# Mutating a minibinder against a Zf-TFIIB domain-containing protein

The target is a Zf-TFIIB domain-containing protein from Spirulinales.

Target sequence: MSMKCPTCKRPVLQKVTLEESLLANRCDKCEGNWIDSEQYWSWLDAHSETLPEKEPEVSFEINDSQKAKLCPQCNRILIKYKVGRGTNFHLDHCSSCNGVWFDKNEWETLKARNLHDEIHCIFTQSWQRQVRQEEIEENLDLIYTQKFGSEDYQELQKIKAWLNDRPQKLALLAYLNDENPYKLSPPANL

Starting binder sequence: MEEDEEEDELVAKIVEEVDKSLGKNATKDEVYEAVERKAGSIEDPETRHRVRKRVMRKLFLRRFRW

Predicted complex (target, then binder):
């Protein structure tokens, strides 16, 4: 029944308590944590407090292993799921026993963001689709910021929100695009 | 105290409404999306977030507990 660290291979995982009552199995070498499904759900069921997702006050250093890992309980390949929501790391999930591996500081990072009580949602395709959409949007924001400059991009976003609320949006856009909307014969219905 | 009881009742109501609207073989994704739709109608953002988390927790525990 001894479990070996999925990352370090040889160290035996040691029982620890997280959050005063959440039993986990930690590697003393890499400080990663294995939380089995029953421990997570029992802890979650006993904790009634739910807080909105937030930007963390404290930042932790994350060394997210990209290598394939084996479940320390089932010896099957763990599946990596992106957390998203402003983070840049994965959790490793066993589809057989539903246990989860957290590299060093990943649990603490989730807690600082009030995401540690949503692990069960992270492993859904709905969550993963939202993460992919977030990544697309972030990349486009970077592109537009570089193209227009931060200040102009912010003003453009305000203008876009205003235009989207106007029933005459297309006519307003046509006026803005016209180099001289006052030239000669004004449009009959403007 | 009374606000806590009202939120508890809202959570319970949404849990039962979502649970009833789904077949017993609904996937985790179908549950996730149904909760997002139902809780998304709550106007106060903090209440919406708390209720969404609580409803999601209860339904996942009920249907998919390991």
């Amino acid at each position: 029944m001894s479990m070996k660290c999925p990352t370090c291979k040889r160290p035996v995982l040691q029982k620890v308590t997280l959050e005063e009552s959440l039993l986990a199995n930690r590697c003393d070498k890499c400080e990663g944590n294995w939380i089995d499904s029953e421990q997570y759900w029992s802890w979650l069921d006993a904790h009634s407090e739910t807080l909105p997702e937030k930007e963390p006050e404290v930042s932790f250093e994350i060394n997210d292993s990209q290598k394939a890992k084996l479940c320390p309980q089932c010896n099957r390949i763990l599946i990596k799921y992106k957390v998203g929501r402003g983070t840049n790391f994965h959790l490793d999930h066993c589809s057989s026993c539903n246990g989860v591996w957290f590299d060093k500081n990943e649990w603490e990072t989730l807690k600082a963001r009030n995401l540690h009580d949503e692990i069960h949602c992270i492993f859904t395709q709905s969550w993963q689709r939202q993460v992919r959409q977030e990544e697309i949007e972030e990349n486009l924001d970077l592109i537009y910021t570089q193209k227009f400059g931060s200040e102009d991009y912010q003003e453009l976003q305000k203008i876009k929100a205003w235009l989207n609320d106007r029933p005459q949006k297309l006519a307003l856009l046509a006026y803005l695009n016209d180099e001289n909307p006052y030239k000669l014969s004004p449009p009959a219905n403007l | 105290m009374e606000e806590d009881e009202e939120e508890d009742e809202l959570v319970a109501k949404i849990v039962e409404e979502v649970d009833k609207s789904l077949g017993k073989n609904a996937t985790k994704d179908e549950v996730y999306e149904a909760v997002e739709r139902k809780a998304g109608s709550i106007e106060d953002p903090e209440t919406r977030h708390r209720v969404r988390k609580r409803v999601m927790r209860k339904l996942f525990l009920r249907r998919f507990r390991w």

Every structure and every change in binding described here comes from computer prediction, with nothing measured at the bench.

## Helix 2 and the middle of helix 3

What happens when the starting binder takes D29->K and R65->N?

Prediction: The mutant is predicted to diminish binding sharply, so the start remains the baseline, the best design so far. In helix 2, D29 hydrogen-bonds to target S126 and to the backbone of Q125 and S126. Lysine loses these bonds and brings positive charge near target R129. Tail position 65 has little contact either way, making D29->K the likelier cause.

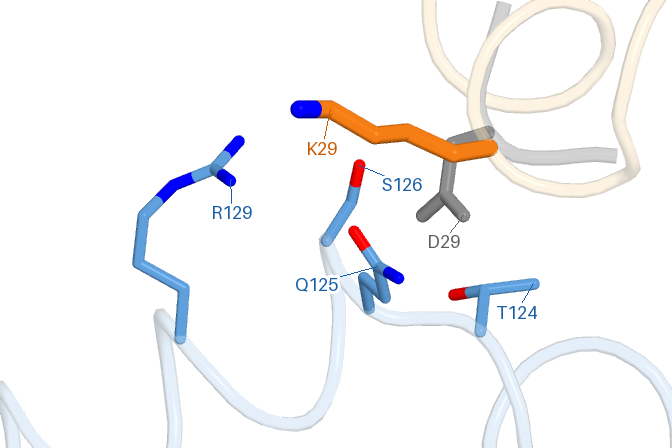
D29->K beside target Q125, S126 and R129, with the old side chain gray, the new one orange and target residues blue. Throughout, dashed lines are the polar contacts of just the one model drawn; the discussion ignores those that don't recur across predictions.

How does the binder respond to Y32->F, E33->D and L61->Y?

Prediction: Together they are predicted to boost binding, and all three enter the baseline. F32 keeps the tyrosine's place against target C121, S126, W127 and Q130. Its bond to Q130 goes with the hydroxyl, but binder E36 now makes one. The shorter D33 still bonds to target S126 and pairs with R129, while Y61, in helix 3, rests on target W41 as leucine did. An aromatic partner may suit that tryptophan, though no mutation is isolated.

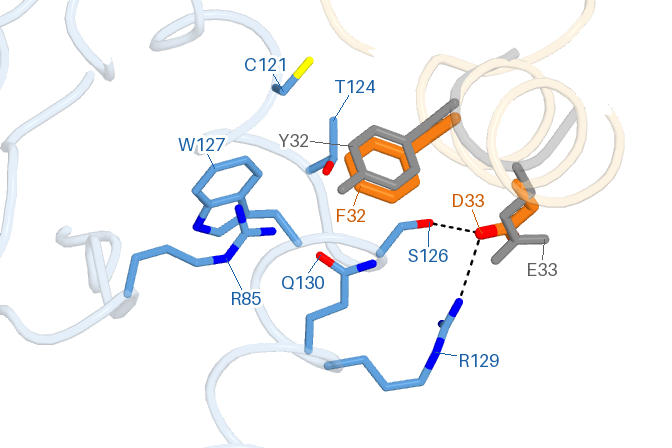
Y32->F and E33->D with target C121, S126, W127, R129 and Q130.

What about K28->R, K53->Q and F60->L?

Prediction: This mutant is predicted to diminish binding greatly, and the model cannot place it reliably. In the baseline, K28 only grazes the target. K53 forms a salt bridge with target D117 and bonds to the backbone of L51 and N114, while F60 lies against target W41, H120 and T124. Losing the charge, the ring or both could explain the result.

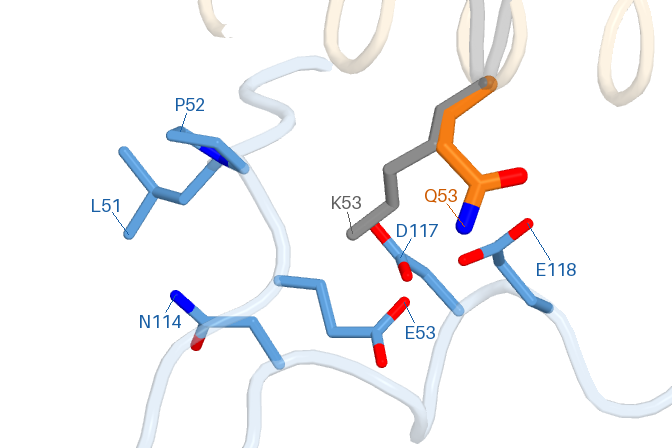
K53->Q, laid onto the earlier design's pose, near target L51, N114, D117 and E118.

What follows from placing asparagines with F32->N and R52->N?

Prediction: The pair is expected to diminish binding severely. N32 leaves the ring's target patch and touches only T124, and N52 loses the salt bridge to target E118. Binder D29 and D33 also lose their bonds to target S126, despite new bonds from K28 and E36. The ring may hold this whole stretch of helix 2 in position.

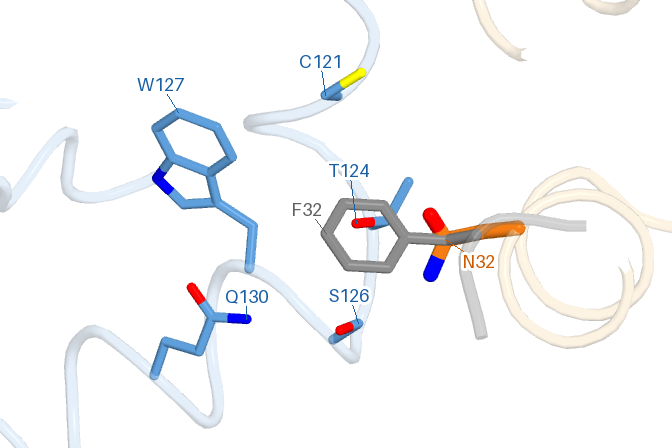
F32->N among target C121, T124, S126, W127 and Q130.

How do K53->L and F60->Y fare?

Prediction: They are predicted to diminish binding heavily, leaving no trustworthy bound structure. Leucine can neither pair with target D117 nor donate side-chain hydrogen bonds to the nearby backbone. Tyrosine keeps the ring at 60 but adds a hydroxyl that may not fit. Their separate effects are unknown.

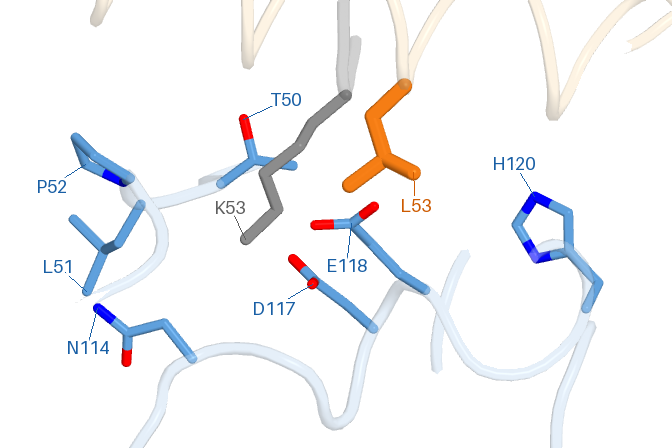
K53->L near target L51, N114, D117 and E118.

## Around the start of helix 3

What do A34->L and R54->Q do?

Prediction: The mutant is predicted to boost binding and becomes the baseline. In helix 3, Q54 keeps arginine's contact with target T50 and adds a hydrogen bond to it, suggesting that a shorter, neutral side chain fits this loop well. Position 34 makes no lasting target contact, though leucine could help indirectly. Binder W66 slips away from target S37.

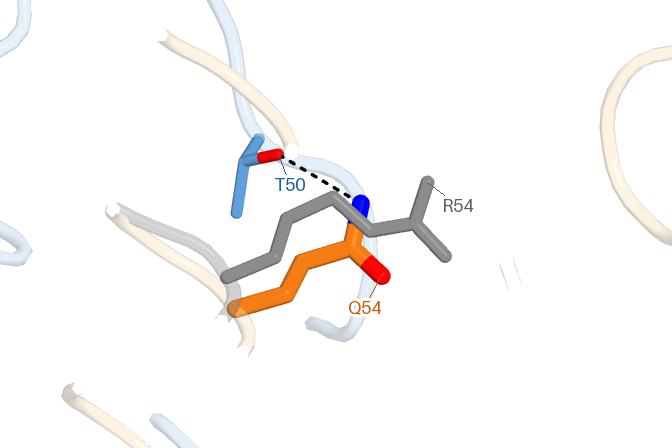
R54->Q beside target T50.

And if the charges are rearranged with E43->K, E46->D and H49->E?

Prediction: This set is predicted to boost binding, and all three mutations are carried forward. Loop position 43 stays clear of the target, while D46 and E49 lie against target P52 like their predecessors. Binder E49 even sits near the like charges of target E53 and E118. The contacts do not explain the gain.

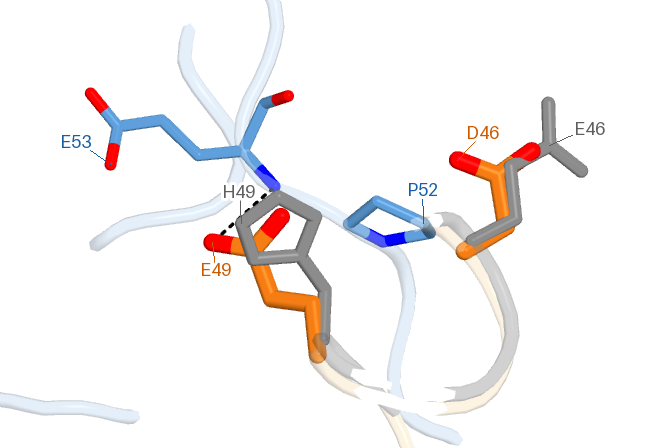
H49->E and E46->D with target P52 and E53.

What is the effect of M56->Q and F60->Q?

Prediction: These glutamines are expected to diminish binding, so neither is kept. Q56 still touches target C121. Q60 retains target H120 but loses W41 and T124, and binder W66 gains contact with H120. A flexible polar chain probably covers this surface less well than phenylalanine, although replacing the nonpolar methionine may also matter.

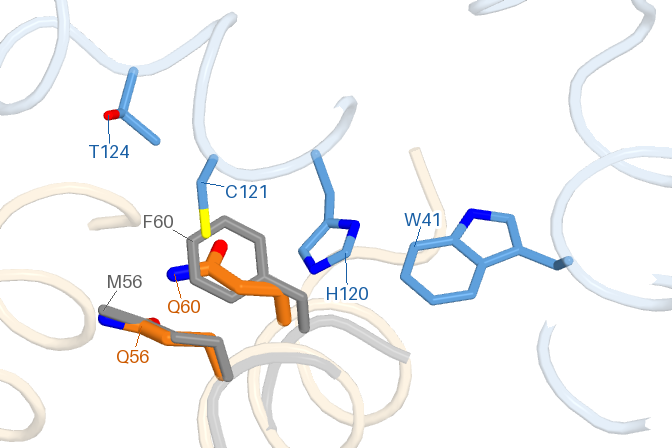
F60->Q and M56->Q with target W41, H120, C121 and T124.

Where do F32->Y and D46->V leave the binder?

Prediction: Binding is predicted to stay about level, and the baseline stands. Y32 covers the same patch and restores its hydrogen bond to target Q130. V46 touches target P52 as aspartate did, and binder R50 gains a bond to the backbone of target T50. Either ring appears acceptable at 32, and extra hydrogen bonds need not bring a gain.

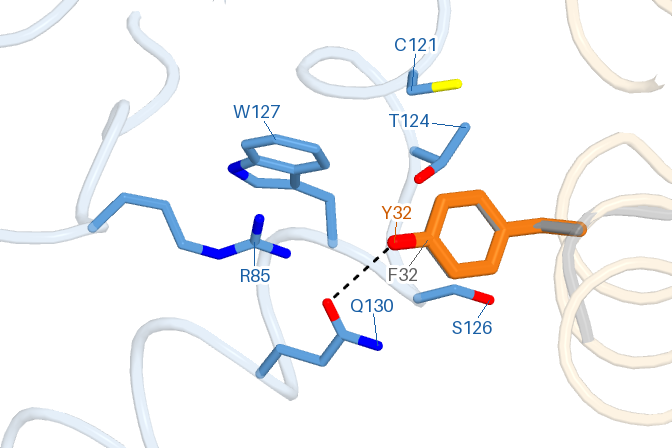
F32->Y with target C121, S126, W127 and Q130.

What comes of introducing tyrosines with D29->Y and E49->Y?

Prediction: The mutant is predicted to diminish binding drastically, and its placement on the target is uncertain. Y49 removes a charge near target E53 and E118 but adds bulk. Y29 replaces the compact carboxylate that bonds to target Q125 and S126. The earlier lysine mutant also points to D29 as important, though neither changes it alone.

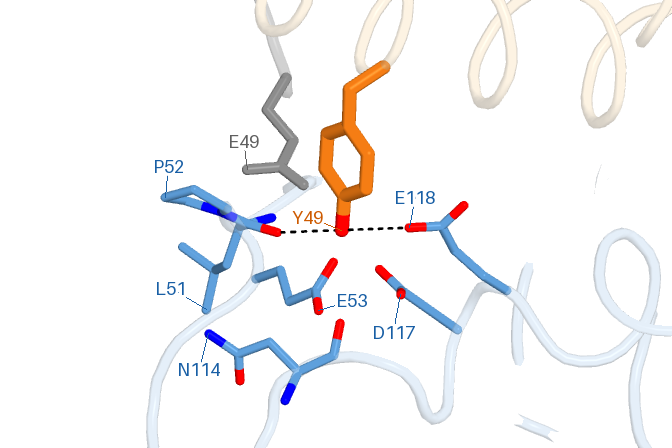
E49->Y near target P52, E53 and E118.

## Along helix 3 to the tail

How does the interface take K53->Y and Y61->R?

Prediction: The pair is predicted to diminish binding substantially. Y53 still lies against target T50, D117 and E118, but the salt bridge and backbone hydrogen bonds disappear. R61 stays on target W41 and gains a salt bridge to D45, while binder D46 loses target P52. Filling the space at 53 seems a poor substitute for lysine's charged tip.

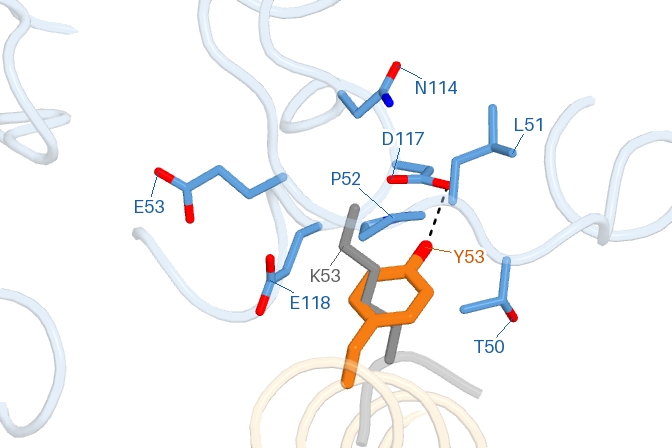
K53->Y among target T50, L51, N114, D117 and E118.

What results from D46->G, E49->L and R65->E?

Prediction: This combination is expected to diminish binding. G46 hardly reaches target P52, and glycine may loosen the helix. L49 keeps its contact with P52 and removes the like-charge pairing. In the current baseline R65 rests against target W41, whereas glutamate only skims it. The thinner contacts at 46 and 65 are plausible causes.

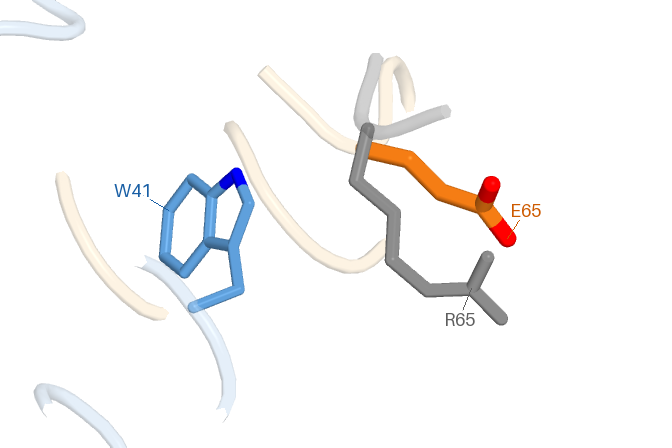
R65->E beside target W41.

How about the branched side chains of D46->I and Q54->T?

Prediction: Little change in binding is predicted, so the baseline is retained. I46 keeps contact with target P52. In this baseline Q54 leans on target T50 and bonds to the backbone of S48, and threonine trades these for a hydrogen bond to T50. Binder K53 packs less against target D117, and R52 nears the like charge of target R85. Both mutated positions seem to allow some variety.

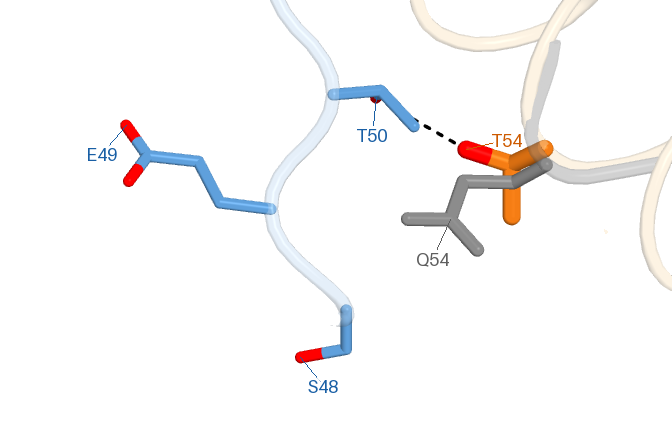
Q54->T beside target S48, E49 and T50.

## Positions 32 and 57 and their surroundings

What does the model make of F32->M and R57->Y?

Prediction: The mutant is predicted to diminish binding steeply. M32 keeps target C121 and S126 and gains T124, but loses W127 and Q130, and binder E36 also lets go of Q130. R57 bonds to the backbone of target L44 and H47 and pairs with D117. Tyrosine gives up those links to lie against target W41, L44 and D45, with a hydrogen bond to D45. Both mutations may contribute.

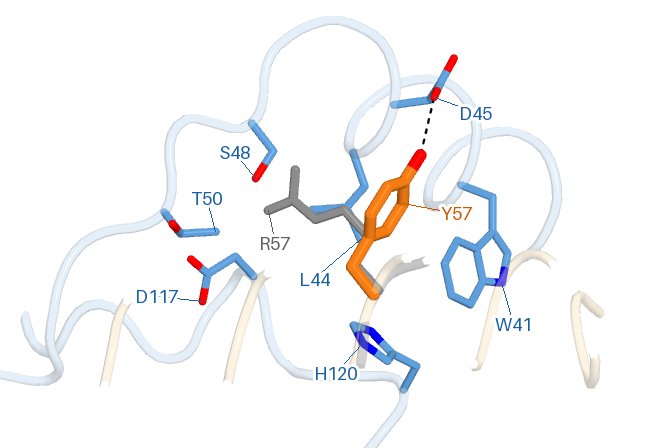
R57->Y with target W41, L44, D45 and D117.

And R57->Y combined with D46->E and R50->H?

Prediction: These are predicted to diminish binding, though less than the preceding pair. Y57 makes the same exchange of contacts. E46 drifts off target P52, and H50 loses both P52 and the backbone bond to target T50. The milder loss with F32 intact suggests that methionine added to the previous one, but the accompanying mutations differ.

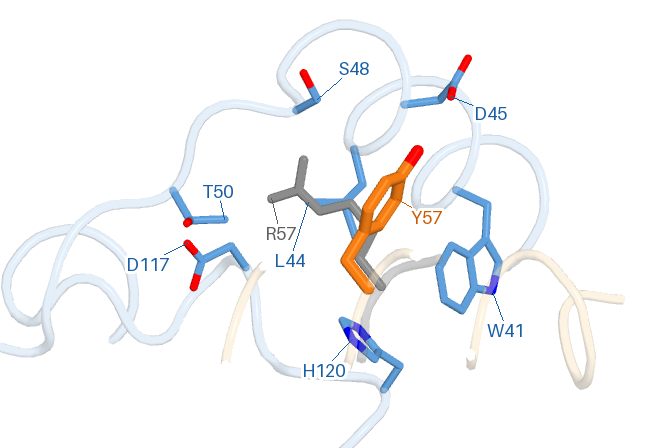
R57->Y shown with target W41, L44, D45, T50 and D117.

What happens with F32->L, D46->L and Y61->G?

Prediction: The trio is expected to diminish binding by a wide margin. L32 touches target T124 and S126 but leaves C121, W127 and Q130. G61 has almost no contact with target W41, while L46 stays on P52. Binder R65 gains a salt bridge to target D45, yet this apparently cannot offset losing both rings.

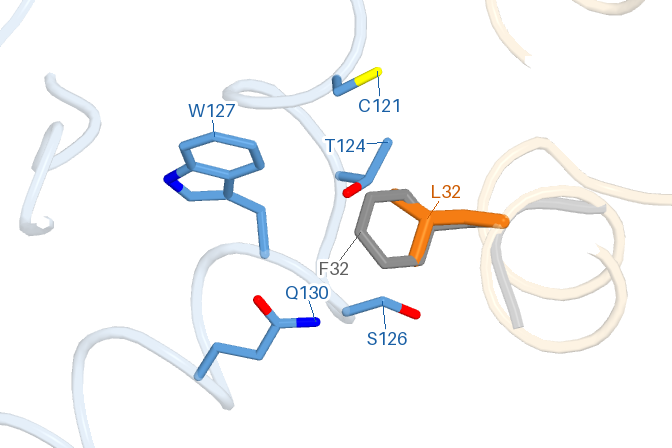
F32->L among target C121, T124, S126, W127 and Q130.

How does the binder fare with R50->Q, R57->S and W66->Q?

Prediction: This mutant is predicted to diminish binding and is set aside. Serine is too short to reproduce R57's links to target L44, H47 and D117. Q50 keeps target P52 but loses the bond to T50, and Q66 leaves target N98. Binder F60 also loses target W41, and K53 packs less against D117, suggesting that the disturbance spreads along helix 3.

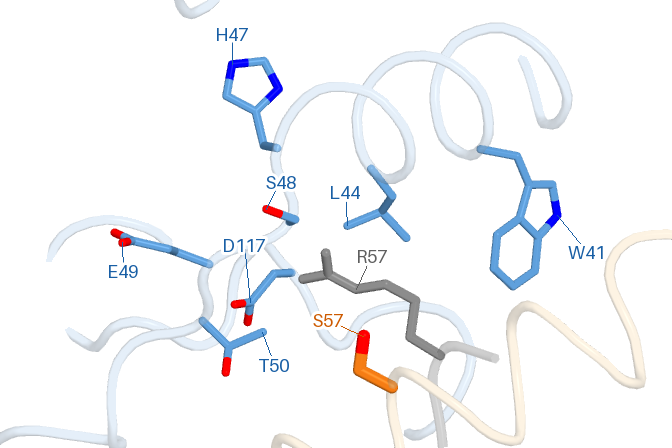
R57->S near target L44, H47, T50 and D117.

## The whole interface

The best design carries Y32->F, E33->D, A34->L, E43->K, E46->D, H49->E, R54->Q and L61->Y. It is predicted to boost binding greatly over the start, with a confidently modelled interface.

Final binder sequence: MEEDEEEDELVAKIVEEVDKSLGKNATKDEVFDLVERKAGSIKDPDTRERVRKQVMRKLFYRRFRW

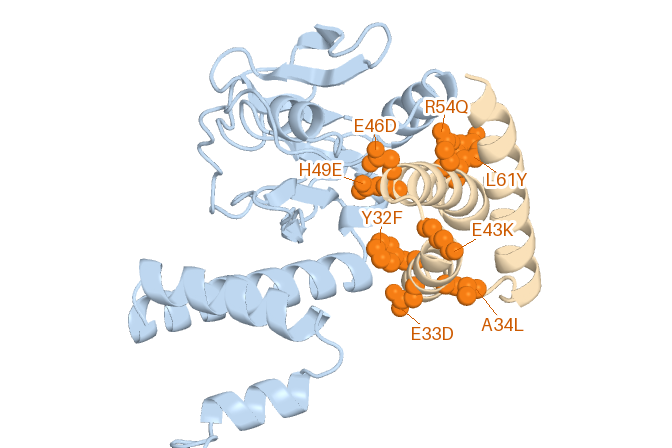
The final complex, with the target pale blue, the binder pale orange and side chains that differ from the start as orange spheres.

What does this target want from a binder? Since the mutations come in groups, preferences at single positions are inferences.

On helix 2, the predictions favor an aromatic ring at 32, phenylalanine or tyrosine, against target C121, S126, W127 and Q130. Around it they favor acidic side chains: D29 for target Q125 and S126, D33 for S126 and R129, and E36 for Q130.

On helix 3, they favor long, positive side chains at 52, 53 and 57. These meet target E118 and D117, with K53 and R57 also bonding to the target backbone. Farther along, they favor M56 against target C121, phenylalanine at 60 against W41, H120 and T124, and a sizeable side chain such as Y61 on W41. Position 54 suits a neutral hydrogen-bonding residue, glutamine or threonine, and 46 accepts aspartate, valine or isoleucine beside target P52.

The predictions weigh against lysine or tyrosine at 29, nonaromatic residues at 32, uncharged residues at 53 or 57, replacing F60, and glycine at 46 or 61. New contacts with target D45 do not rescue any mutant that gives up these central interactions.